Researcher: Which surface of the target does the binder cover?

Modeller: The target is an HTH luxR-type domain-containing protein from Bacteroidota. The binder, an antibody Fv, covers an extended loop near its N-terminus and the neighbouring helices. All structures and outcomes here are computed by prediction, not measured.

Researcher: The target sequence is MNREKDVVPSIMGIDTQDIKMIELIAEGRTYSEISEELKVKPSKVETLRKLLISKTRTRNTASLVSFAYRYGLLKV

The starting antibody is VH: QVQLKESGPGILQPSQTLSLTCSFSGFSLTKGYNVSSWIRQPSGKGLEWLAHIWSTDFKFYNPSLKSRLKISKDTSNNQVFLKITSVDTADTATYYCVQAGPLYWGQGTSVTVSS VL: DIVLTQSPGSLAVSLGQRATISCRASESVSNGDGNLLHWYQQKPGQPPKLLIYRASNRLSGIPDRFSGSGSRTDFTLTINPVEADDVATYYCQQGLGLTVTFGAGTKLEIK

Numbering is sequential along each chain. HC and LC mark the antibody's heavy and light chains, and unmarked residues are the target's.

LC R54, in CDR-L2, grazes P9. True or false: LC R54I is predicted to outperform the starting sequence.

Modeller: False, they tie. The isoleucine has no reliable placement to interpret, and the start remains the parent sequence.

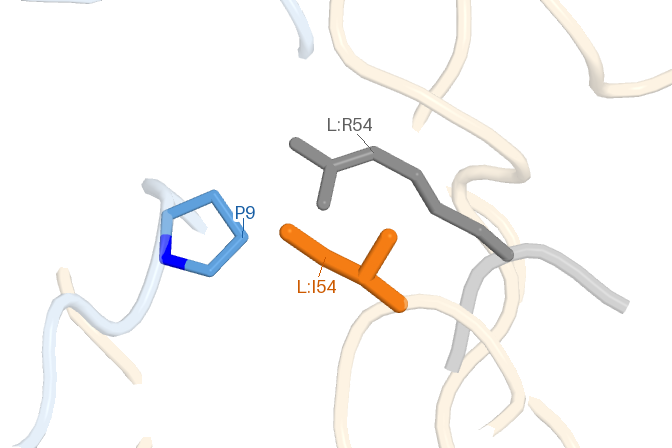
LC R54I near P9, with the old side chain gray, the new one orange and target residues blue. Dashes in these pictures mark polar contacts in a single prediction; the text goes by what most predictions agree on, which may be fewer bonds.

Researcher: HC L103, in CDR-H3, brushes V8, P9 and I11. Is predicted binding better after HC L103N?

Modeller: Not better; about unchanged, so the parent sequence stays. Asparagine makes no lasting contact, while LC Y53 picks up V8 and LC R54 picks up P9, perhaps compensating.

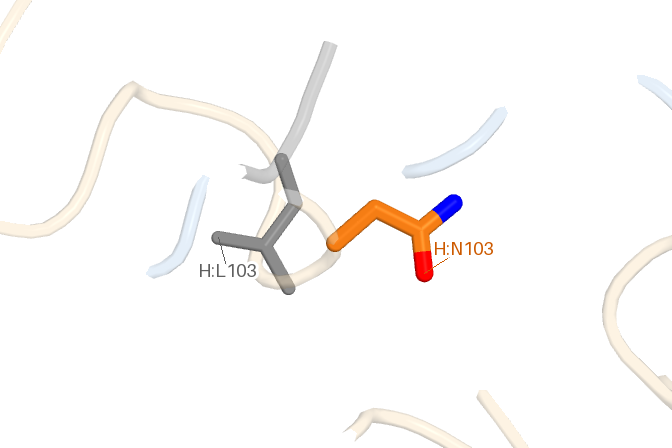
HC L103N, with the old binder laid onto the new pose and no target residue close enough to draw.

Researcher: In CDR-L3, LC L96 skims S54, K55 and R57, and LC G97 hydrogen-bonds to K55, backbone to backbone. Would LC L96F + LC G97S be an upgrade?

Modeller: Yes, a predicted upgrade, and the new parent sequence. The phenylalanine rests against S54 and K55, and HC F60 gains F67. The serine only grazes G13 and K55, and the LC D33 salt bridge to K55 goes. Better packing may outweigh those losses, but neither mutation is isolated.

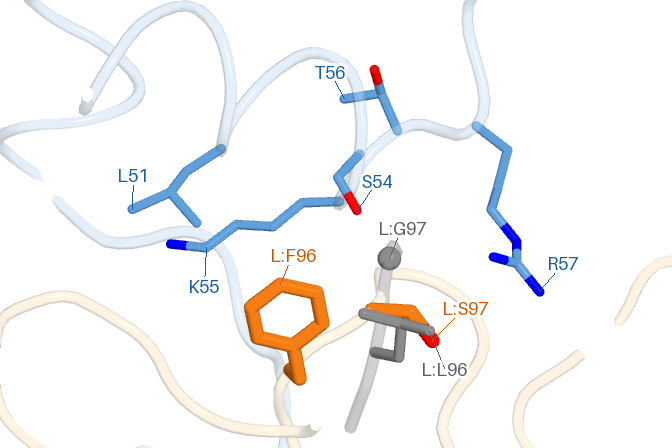
LC L96F + LC G97S beside L51, S54, K55, T56 and R57.

Researcher: HC F58, in CDR-H2, lies against L73. Does HC F58Y reduce the modelled hold?

Modeller: Yes, it does, so the mutation is dropped. The tyrosine's placement is uncertain, leaving the cost of its hydroxyl unexplained.

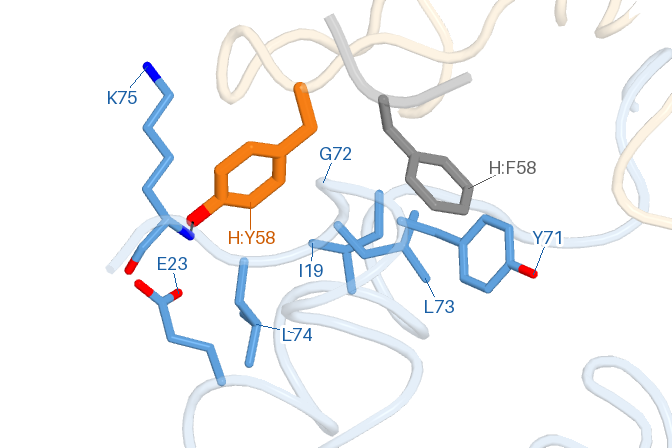
HC F58Y near I19, E23 and Y71 through K75.

Researcher: HC A100, in CDR-H3, just reaches S10. True or false: HC A100G would beat the parent sequence.

Modeller: False, the prediction is a tie, and the alanine stays. Glycine's backbone hydrogen-bonds to S10 and I11, but its extra flexibility may offset that gain.

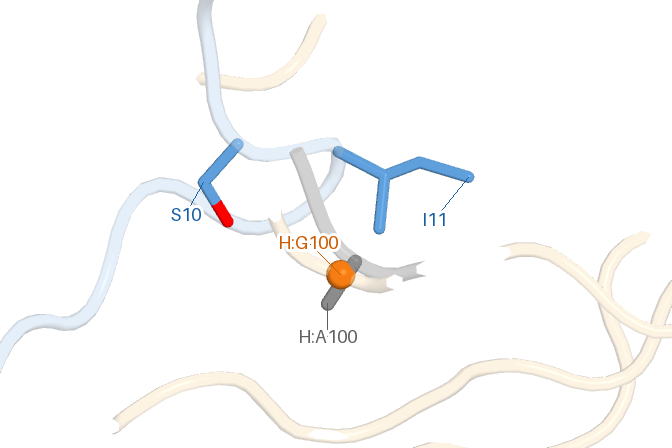
HC A100G beside S10 and I11.

Researcher: Back to HC F58 and its contact with L73. Is binding expected to be better after HC F58S, or not?

Modeller: Better, yes, and this becomes the parent sequence. Serine still touches L73 and hydrogen-bonds to its backbone. HC K59 gains a backbone bond with G72, and HC W54 reaches T16 and L73. A small polar side chain probably lets the loop settle closer.

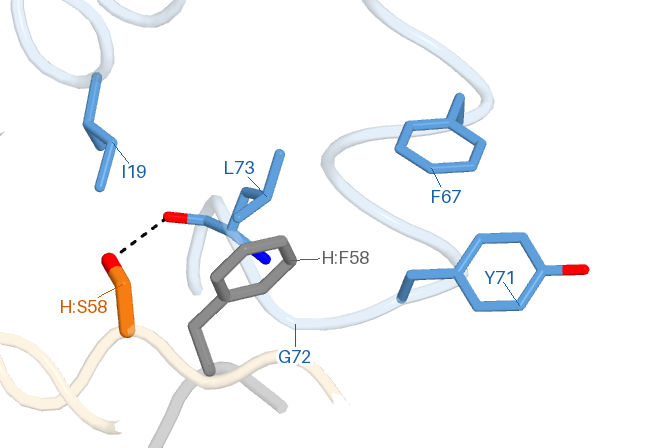
HC F58S among I19, F67, Y71, G72 and L73.

Researcher: HC Y33, in CDR-H1, has no stable contact, HC S58 bonds to L73, and framework residue LC Y53 rests on P9. Suppose we swap in HC Y33D + HC S58Y + LC Y53M. An upgrade?

Modeller: No, a predicted downgrade, so it is discarded. The aspartate bonds to T16 but sits near the like-charged D15. The tyrosine trades L73 for I19, L74 and a bond to E23, and methionine spans P9 to I11. HC W54 loses M12 and I14, which may be the real cost, though no single mutation can be blamed.

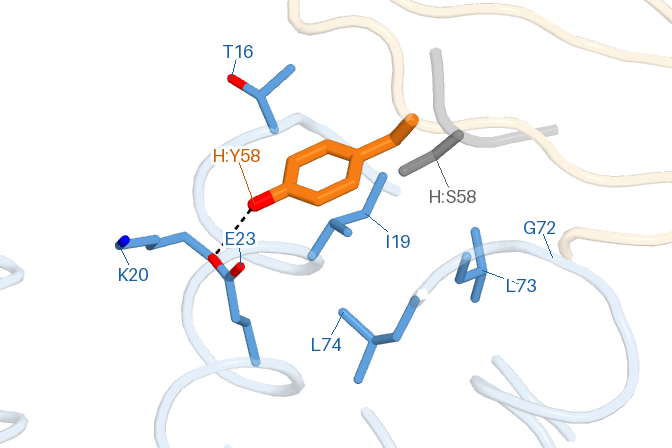
HC S58Y near T16, I19, K20, E23 and G72 through L74.

Researcher: LC N31, in CDR-L1, leans on L51. Does LC N31D weaken the hold?

Modeller: No, the predicted hold is firmer, and the mutation is kept. Aspartate retains L51, and HC N34 gains S10. The contacts hardly explain this, though negative charge may suit the basic residues around K55.

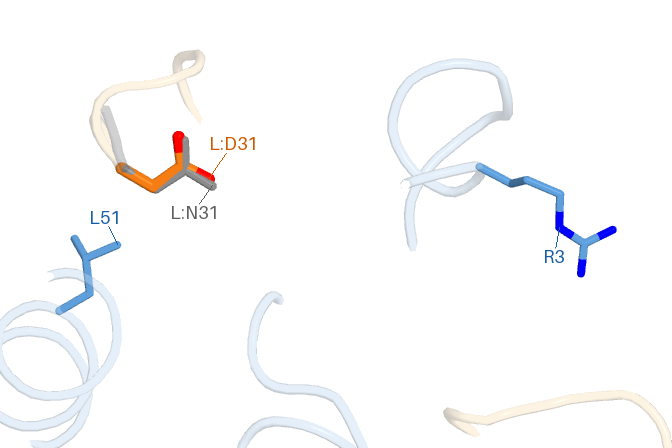
LC N31D with R3 and L51.

Researcher: HC A100 now makes backbone bonds to S10 and I11, LC D31 touches L51, and LC L59, in CDR-L2, brushes V8. True or false: HC A100V + LC D31T + LC L59I would outperform the parent sequence.

Modeller: False, it is predicted to fall far behind and is dropped. Valine meets I11 and M12 but loses both bonds, threonine moves to K55, and isoleucine meets P9. The pose shifts, and HC W54 and HC T56 leave T16. Crowding by the branched valine is one possible cause.

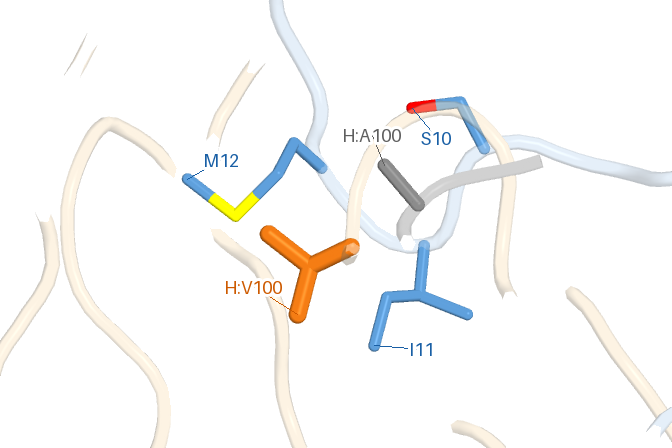
HC A100V beside S10, I11 and M12.

Researcher: HC S58 bonds to L73, and LC S97 grazes M12 and K55. LC L98 nestles among M12, I14, T56, F67 and L73, with a backbone bond to K55. Is binding better after HC S58D + LC S97L + LC L98S?

Modeller: It is predicted to be far worse, so the parent sequence stands. The pose moves, and the aspartate gives up L73 for I19. The new leucine reaches T56 and F67, but LC S98 scarcely meets M12 and I14. Stripping a leucine from that hydrophobic patch probably contributes.

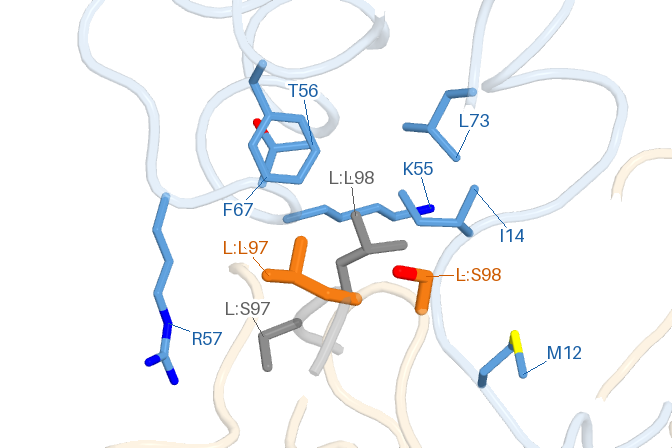
LC S97L + LC L98S among M12, I14, K55, T56, R57, F67 and L73.

Researcher: LC D31 touches L51, and nearby LC L36 skims G13 and K55. Would LC D31R + LC L36F be an upgrade?

Modeller: No, a large predicted downgrade, and neither is kept. Arginine retains L51 and bonds to S54, phenylalanine only brushes K55, and HC T56 loses T16. These small changes explain little, though positive charge near K55 may be unwelcome.

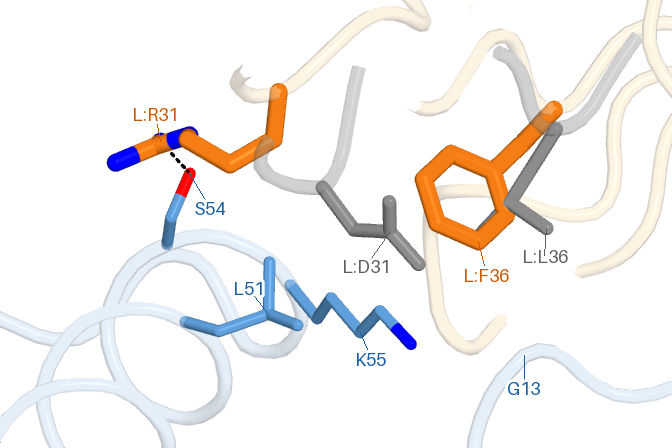
LC D31R + LC L36F near G13, L51, S54 and K55.

Researcher: HC N34, in CDR-H1, sits against S10, and HC P102, in CDR-H3, grazes V8. Does HC N34V + HC P102K loosen the modelled hold?

Modeller: Yes, greatly, so both are dropped. Valine has no lasting contact and lysine only grazes V8, although HC L103 gains V8 and S10. Losing either the S10 contact or proline's rigidity could be responsible.

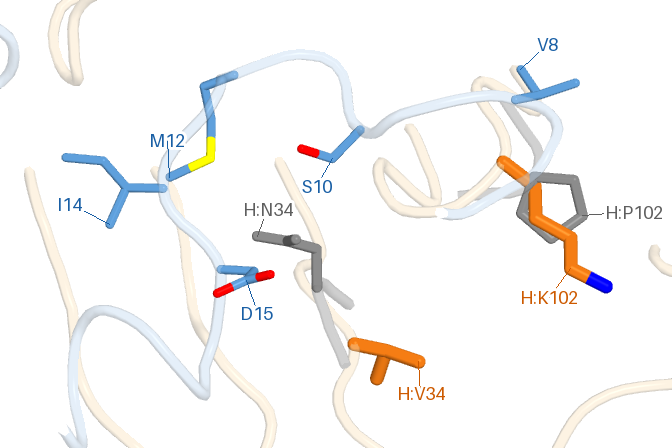
HC N34V + HC P102K near V8, S10, M12, I14 and D15.

Researcher: HC Y33 brushes T16, LC S97 skims M12 and K55, and LC T99 has no stable contact. True or false: HC Y33D + LC S97Q + LC T99P would beat the parent sequence.

Modeller: True in the prediction, and all three carry forward. Aspartate bonds to the side chain and backbone of T16, despite neighbouring D15. Glutamine bonds to the S54 backbone and lies along K55 and R57. Proline has no steady contact but may stiffen CDR-L3. HC Y33D also appears in a losing candidate, so its own contribution is unclear.

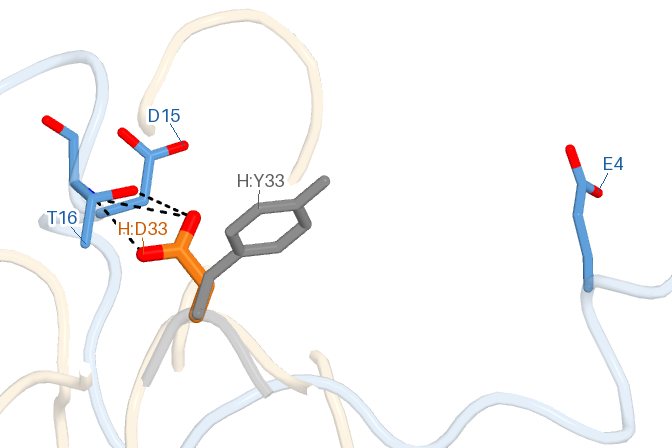
HC Y33D with E4, D15 and T16.

Researcher: HC A100 still has its backbone bonds to S10 and I11. Is predicted binding better after HC A100Y?

Modeller: No, it's worse, and alanine remains. Tyrosine loses both bonds and barely reaches S10, while HC N34 loses S10 and HC D33 stops packing against D15. The ring seems too bulky to let the backbones meet.

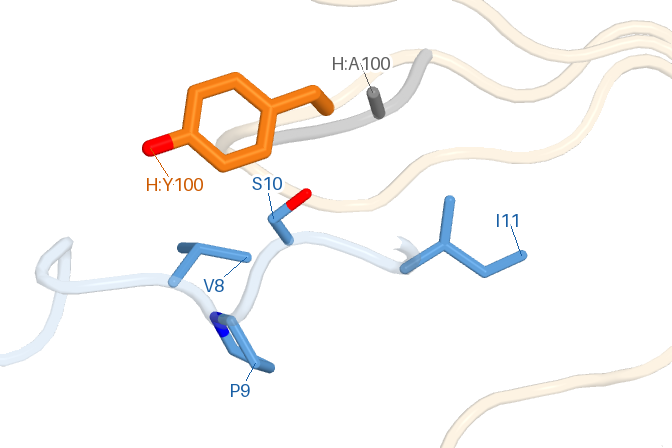
HC A100Y beside V8 through I11.

Researcher: HC S58 touches I19 and bonds to L73, while LC Q97 bonds to S54 and contacts K55 and R57. Would restoring the originals, HC S58F + LC Q97G, be an upgrade?

Modeller: No, a predicted downgrade. Phenylalanine touches I19 and L73 without the hydrogen bond, glycine merely grazes K55, and HC K59 loses its bond to G72. Those missing polar contacts plausibly account for it.

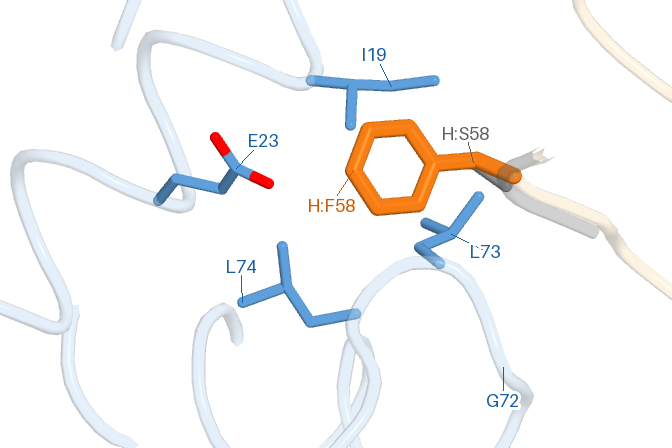
HC S58F near I19, E23, G72, L73 and L74.

Researcher: Which candidate is best overall, and what does this target want?

Modeller: The best carries HC Y33D + HC F58S + LC N31D + LC L96F + LC G97Q + LC T99P. It is predicted to bind far better than the start, with a confidently modelled interface.

Its sequence is VH: QVQLKESGPGILQPSQTLSLTCSFSGFSLTKGDNVSSWIRQPSGKGLEWLAHIWSTDSKFYNPSLKSRLKISKDTSNNQVFLKITSVDTADTATYYCVQAGPLYWGQGTSVTVSS VL: DIVLTQSPGSLAVSLGQRATISCRASESVSDGDGNLLHWYQQKPGQPPKLLIYRASNRLSGIPDRFSGSGSRTDFTLTINPVEADDVATYYCQQGFQLPVTFGAGTKLEIK

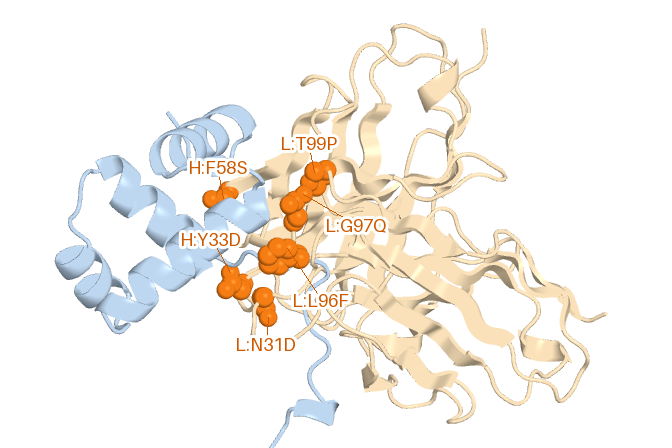
The final complex, with the target pale blue, the binder pale orange and side chains that differ from the start as orange spheres.

Modeller: The predictions favor large hydrophobic side chains at HC W54, HC F60 and LC L98, together covering M12, I14, I19, F67 and L73. They favor small residues where backbones meet: serine at HC 58 against L73, and alanine or glycine at HC 100 against S10 and I11. Aspartate suits LC 31 beside L51. LC F96 and LC Q97 along S54 and K55, and HC D33 at T16, are supported only in combinations.

They disfavor aromatic rings at HC 58 and HC 100. Less certainly, they warn against shrinking LC L98, putting positive charge at LC 31, or replacing HC N34 and HC P102 together. New contacts appear to be a poor trade when they displace existing backbone hydrogen bonds across the heavy chain's loops.